The nanobody covered a mostly helical surface of a bacterial UPF0033 domain-containing protein, where a hydrophobic patch beside a proline-bearing loop was bordered by arginine, lysine and glutamate side chains. All structures and binding outcomes described here were computed, and none was measured experimentally.

Target sequence: MAETVDARGLSCPQPVINAHKKMKETGSGTFEVLVDTATSRDNVTRMATREGWNAEVREEGEDILLVLKK

Starting nanobody: QVQLQESGGGLVQAGGSLRLSCAVSGIIAEDFYIYWYRQAPGKQRELVAIIIDEDFTFYADSAKGRFTISRDNTKNTVYLQMDNLKPEDTAVYYCNANGLDGSYWGQGTQVTVSS

Structure prediction before any mutation:
Amino acid sequence: MAETVDARGLSCPQPVINAHKKMKETGSGTFEVLVDTATSRDNVTRMATREGWNAEVREEGEDILLVLKK
Amino acid sequence: QVQLQESGGGLVQAGGSLRLSCAVSGIIAEDFYIYWYRQAPGKQRELVAIIIDEDFTFYADSAKGRFTISRDNTKNTVYLQMDNLKPEDTAVYYCNANGLDGSYWGQGTQVTVSS
């Protein structure tokens, strides 16, 4: 079951913290992270890669959706 | 048995420097996100810095430009270099290792900055 972590409007480093928490809870599989800045996108992507997750970036209007898979 | 032991605190004059150490045993510090928190009397505990990796770190606004978090993997120890210290930095400083199955806390080290 894919879930979405909504990290829009959060200040650095809260999007990274929230995404990391979800990775630990999920272990493996697929979940999404919704961010609204390029900085949050880049930081979550970098953290995801470090933890062995693949990250796919999708534009969602003014928002950015990260699809994380392991 | 997991232990985090802070050291390096003490009394320092404003403008001075201290280096705090968090010696980690029972786990490999590199596998955890290591946080430094501080708590002044009568205030809530606040985040100071996080190290995820050697070049992947974050700082609270109050610490930016003055504090540096780092890790020595050969000693399994995380450091907080604190420069240009101010009386407002007076607090007990705690390290925390955040991992898959929970978190571990040290006992804290007192930092006192006199004017």
């Amino acid at each position: 079951m894919a879930e979405t972590v909504d990290a829009r409007g959060l200040s650095c480093p809260q999007p990274v913290i929230n995404a990391h928490k979800k990775m630990k809870e999920t272990g493996s599989g697929t979940f999404e992270v919704l961010v609204d800045t390029a900085t949050s996108r880049d930081n979550v992507t970098r953290m995801a890669t470090r933890e062995g997750w693949n990250a796919e970036v999708r534009e969602e209007g003014e928002d950015i959706l990260l699809v994380l898979k392991k | 048995q997991v232990q985090l032991q802070e050291s390096g605190g003490g009394l320092v004059q404003a403008g001075g420097s201290l280096r705090l150490s968090c010696a980690v045993s029972g786990i490999i510090a590199e596998d955890f996100y290591i946080y430094w928190y501080r708590q002044a009397p009568g205030k809530q505990r606040e985040l100071v810095a996080i190290i995820i990796d050697e070049d992947f770190t974050f700082y609270a606004d109050s610490a930016k430009g003055r504090f540096t978090i780092s890790r020595d993997n050969t000693k399994n120890t995380v450091y907080l270099q604190m420069d240009n210290l101010k009386p407002e930095d007076t607090a007990v400083y705690y390290c925390n290792a955040n991992g898959l199955d929970g978190s571990y806390w040290g006992q804290g080290t007192q930092v006192t900055v006199s004017s």

Residues are numbered sequentially along each chain, without an antibody numbering scheme. Each mutant was made from, and compared with, the best design so far.

Following Tyr33Phe in CDR1, the target was predicted to be bound far better. The tyrosine had hydrogen-bonded to the target's His20 and Glu51 and rested against His20. Phenylalanine gave up those bonds but packed against His20, Met47 and Glu51, suggesting that a nonpolar ring suited this site better than a hydroxyl that is costly to desolvate. The substitution was kept.

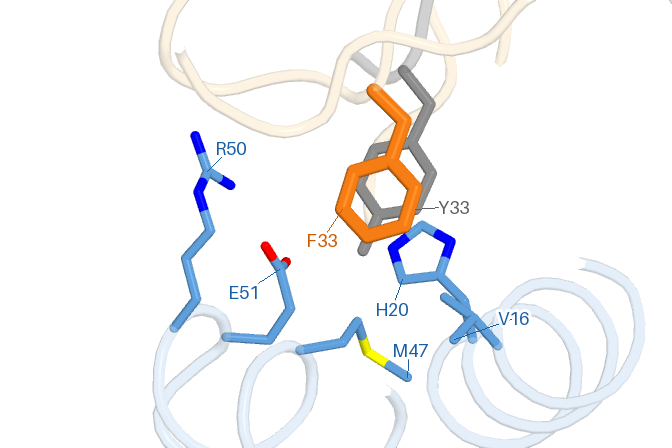
Tyr33Phe near the target's His20, Met47 and Glu51, with the old side chain in gray, the new one in orange and target residues in blue. These views use one predicted model apiece and draw its polar contacts as dashes; the description keeps to bonds found in a majority of the models.

With Glu54Asn in CDR2, predicted binding suffered greatly. The glutamate had made no steady contact with the target, and the mutant could not be placed reliably, so contacts offered no explanation.

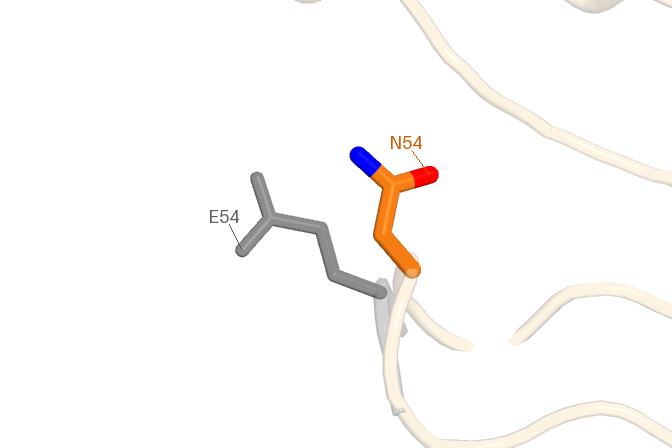
Glu54Asn laid onto the earlier design's pose, with no target residue close enough to draw.

Phe56Asp/Gly99Ser was computed to be highly unfavorable. In CDR2, Phe56 had lain against the target's Asn43, Arg46 and Met47, while the backbone of Gly99 in CDR3 had hydrogen-bonded to its Lys24. No dependable binding mode emerged, and the pair alone could not show which substitution was responsible.

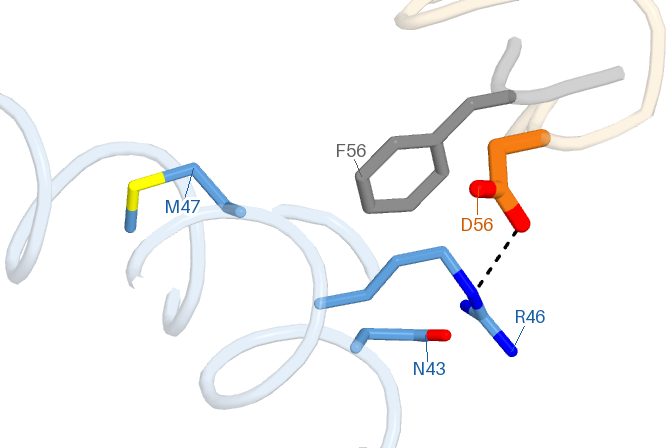
Phe56Asp beside the target's Asn43, Arg46 and Met47.

According to the model, Phe56Asp by itself probably impaired recognition severely. The pose was again uncertain, so this substitution sufficed to account for the preceding loss. A small, charged side chain presumably could not replace a ring covering the target's Met47 and the aliphatic stem of Arg46.

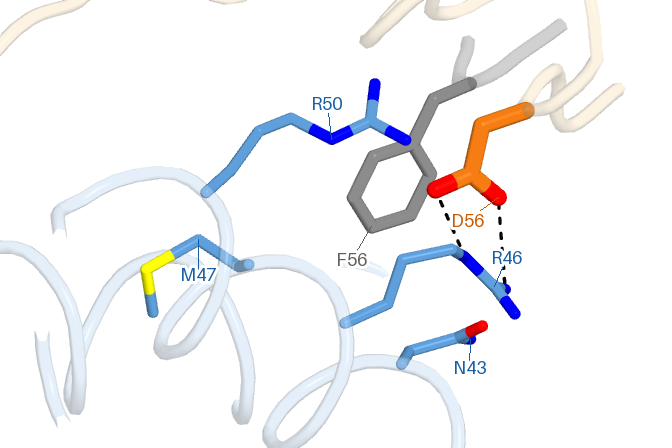
Phe56Asp with the target's Asn43, Arg46, Met47 and Arg50.

Ile50Leu in CDR2 strengthened predicted binding. Both isomers sat against the target's Pro13 and Ile17, and elsewhere the binder's Phe33 lost its contact with Glu51. The contacts did not explain the gain, although leucine's branching may have fitted the hydrophobic patch more comfortably. Leu50 joined Phe33 in the best design so far.

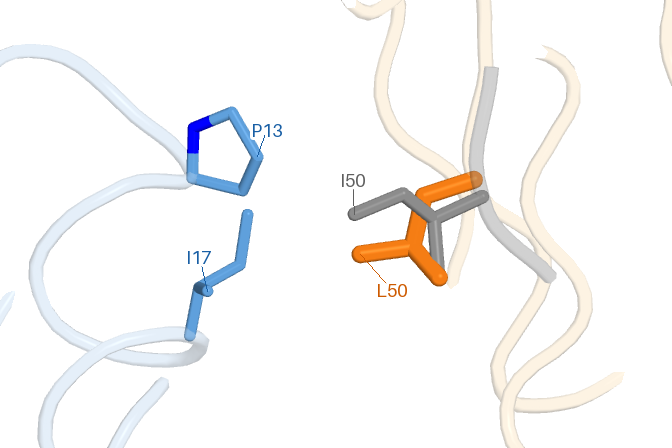
Ile50Leu against the target's Pro13 and Ile17.

In a word, the predicted effect of Asp101Ser was neutral. Neither side chain at this CDR3 position engaged the target steadily, and the aspartate was retained.

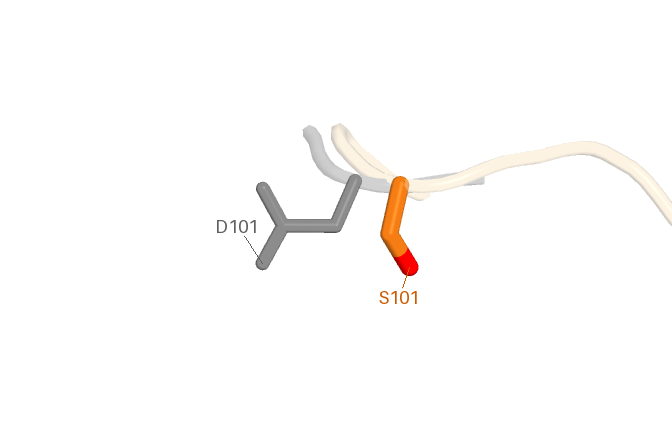
Asp101Ser, with no target residue near enough to be shown.

After Asp53Asn in CDR2, the target was expected to be bound far more weakly. Asp53 had formed a salt bridge with the target's Arg50 in the starting design but had no steady contact in the best design so far. The mutant lacked a reliable pose, leaving the cause unclear.

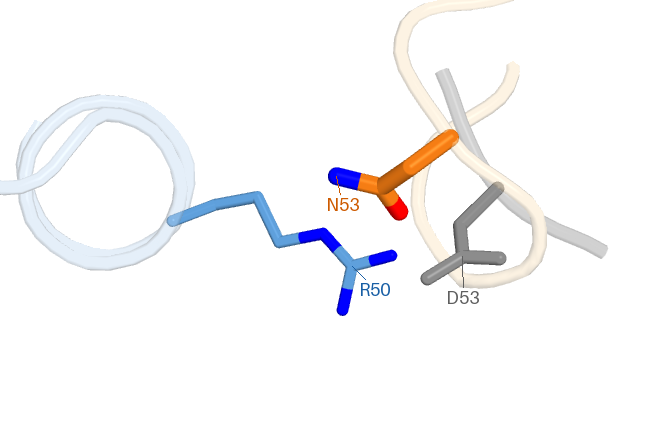
Asp53Asn near the target's Arg50.

As for Asp31Thr in CDR1, computed binding was essentially unaffected. Both residues only grazed the target's Arg50, consistent with a peripheral position where charge mattered little. The substitution was not kept.

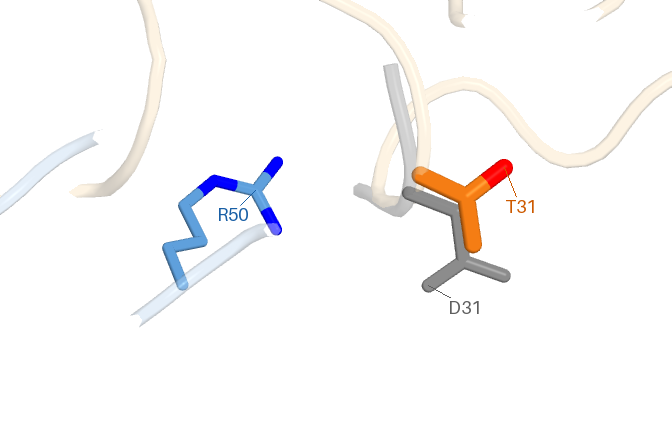
Asp31Thr beside the target's Arg50.

Glu54Asn, now made alongside Leu50, was predicted to be strongly unfavorable. Neither residue contacted the target steadily, and the binder's Asp53 gained packing against Arg50, so the contacts did not account for the loss. The glutamate may have attracted the target's arginines from a distance or supported the shape of CDR2.

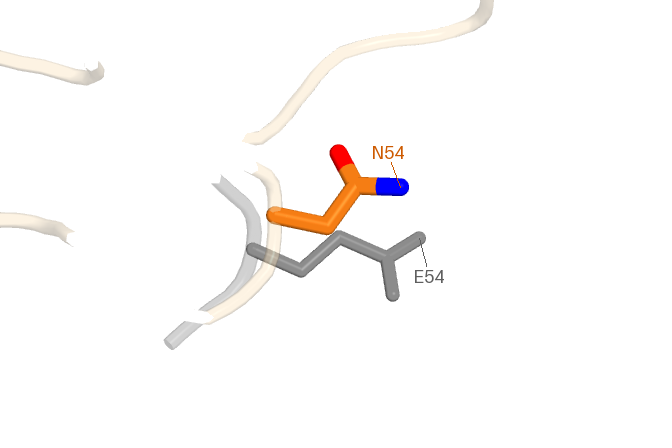
Glu54Asn, with no target residue within drawing distance.

The model indicated that Gly102Asp/Ser103Glu in CDR3 probably enhanced recognition. Both original residues had only brushed the target's Lys24. Asp102 now hydrogen-bonded to it through the backbone, whereas Glu103 made no steady contact. The binder's Asn98 also packed against Lys24, and Leu100 left the target's His20. Extra negative charge near the lysine may have helped, but neither substitution was tested alone. Both were carried forward.

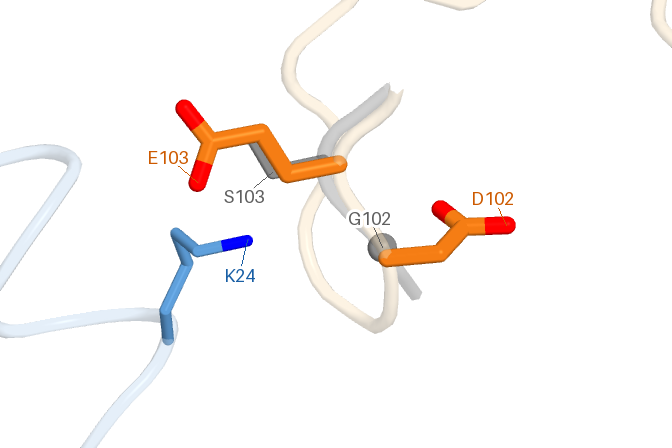
Gly102Asp/Ser103Glu near the target's Lys24.

On this new background, Asp53Asn greatly weakened predicted binding. Here the aspartate had formed a salt bridge with the target's Arg50, which asparagine reduced to a hydrogen bond. The binder's Asn98 lost its packing against Lys24, while Asp55 gained a salt bridge with Arg46 and Leu100 returned to His20. These gains apparently did not make up for the lost charge.

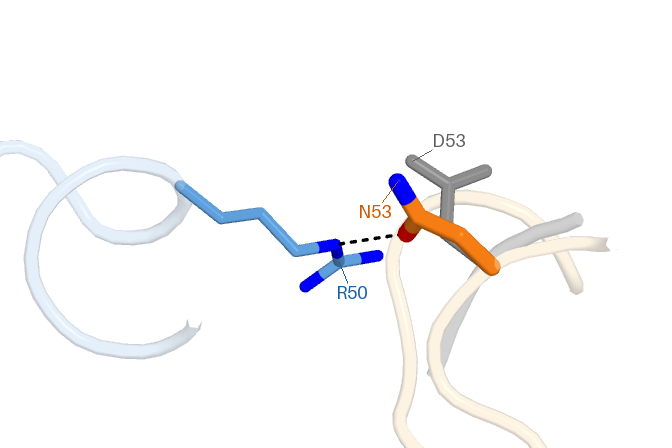
Asp53Asn next to the target's Arg50.

The computed verdict on Asp101Ser, repeated with Asp102 and Glu103 present, was neutral. Either residue made only glancing contact with the target's Lys24. The binder's Leu100 regained His20, and its Arg71 approached the like-charged Arg50 of the target, with no evident net effect. Asp101 remained.

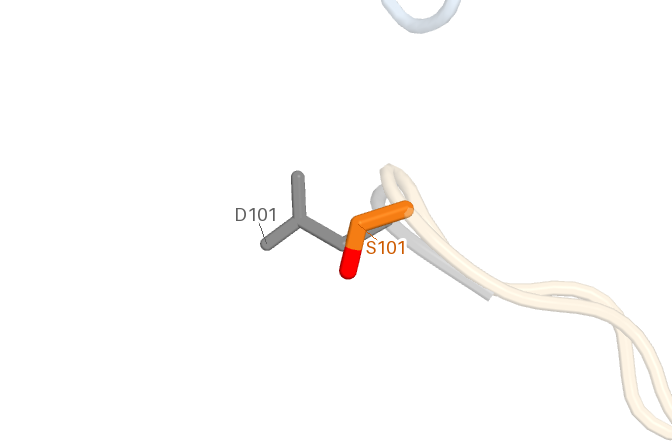
Asp101Ser, with no target residue close enough to appear.

Following Ile52Leu in CDR2, the target was predicted to be bound far worse. Isoleucine had both packed against the target's Arg50 and hydrogen-bonded to it through the backbone. Leucine preserved only the packing, although the binder's Asp53 gained a salt bridge with Arg46. The β-branched isoleucine may have held the backbone in position for that hydrogen bond.

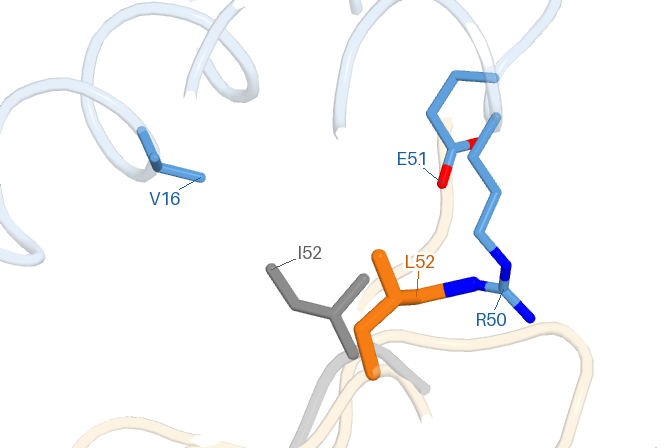
Ile52Leu among the target's Val16, Arg50 and Glu51.

With Ile52Arg, modelled binding suffered heavily. Arginine formed a salt bridge with the target's Glu51 but abandoned both contacts with Arg50. The binder's Phe56 and Phe58 gained packing against Val16, and Phe33 against Glu51, but Phe56 left Asn43, and backbone hydrogen bonds from Glu30 to Arg50 and from Asp102 to Lys24 disappeared. Both replacements at this position thus lost the backbone bond to Arg50, a plausible common cause.

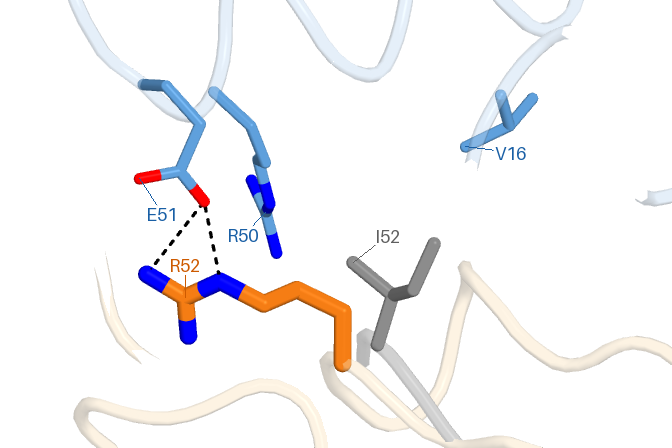
Ile52Arg among the target's Val16, Arg50 and Glu51.

Phe56Arg was predicted to be very unfavorable. The ring's packing against the target's Asn43, Arg46 and Met47 gave way to an uncertain pose. Since aspartate had fared similarly, the site appeared to need a nonpolar surface rather than a charge of either sign.

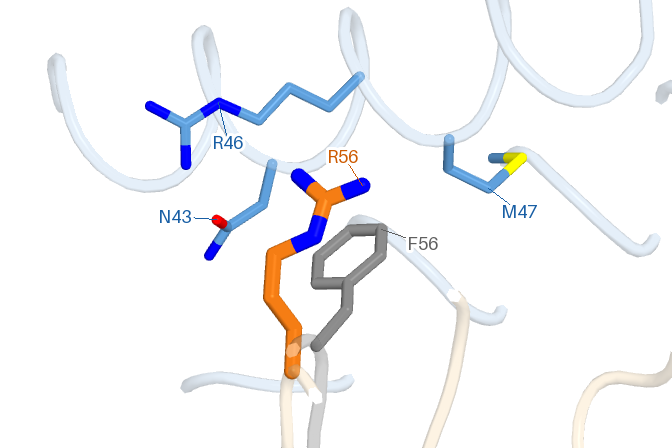
Phe56Arg beside the target's Asn43, Arg46 and Met47.

By the model's estimate, Asp53Asn/Gly99Ser probably left recognition intact. Asn53 lost the salt bridge and only skimmed the target's Arg46 and Arg50, while Ser99 kept glycine's backbone hydrogen bond to Lys24. The binder's Phe33 gained packing against Arg50 and Glu51, Asp55 formed a salt bridge with Arg46, and Asn98 lost its packing against Lys24. Because Asp53Asn alone had been far worse on this background, Ser99 appeared to compensate, though the contacts did not show how. The salt bridge at position 53 was therefore not indispensable in every context. The pair was not kept.

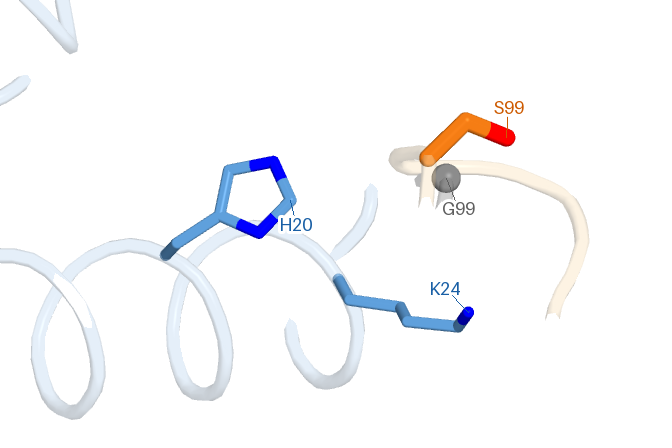
Gly99Ser near the target's His20 and Lys24.

The best design overall was Tyr33Phe/Ile50Leu/Gly102Asp/Ser103Glu, which had a confidently modelled interface and was predicted to bind far better than the starting nanobody.

Final design: QVQLQESGGGLVQAGGSLRLSCAVSGIIAEDFFIYWYRQAPGKQRELVALIIDEDFTFYADSAKGRFTISRDNTKNTVYLQMDNLKPEDTAVYYCNANGLDDEYWGQGTQVTVSS

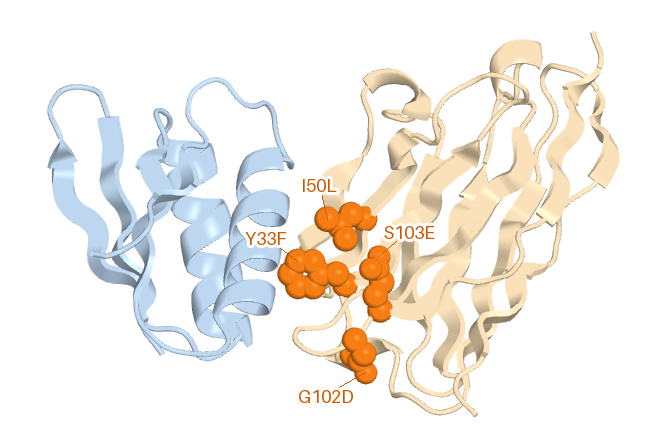
The whole final complex, with the target in pale blue, the binder in pale orange and the side chains that differ from the start as orange spheres.

Taken together, the predictions favored a nonpolar center with acidic surroundings. The center called for phenylalanine at binder position 33 against the target's His20 and Met47, leucine at 50 against Pro13 and Ile17, and phenylalanine at 56 against Asn43, Arg46 and Met47. The binder's Tyr35, Leu47 and Phe58 extended this packing but were never varied. The target's Arg50 was best served by isoleucine at 52, with its backbone hydrogen bond, and aspartate at 53. Its Lys24 was held by Asn98 and the backbones of residues 99 and 102, with an acidic pair preferred at 102 and 103. Positions 31 and 101 tolerated the small polar replacements tried. The predictions argued against a charge at 56, leucine or arginine at 52, and neutralizing either Asp53 or Glu54 on its own, even though Glu54 made no steady contact with the target.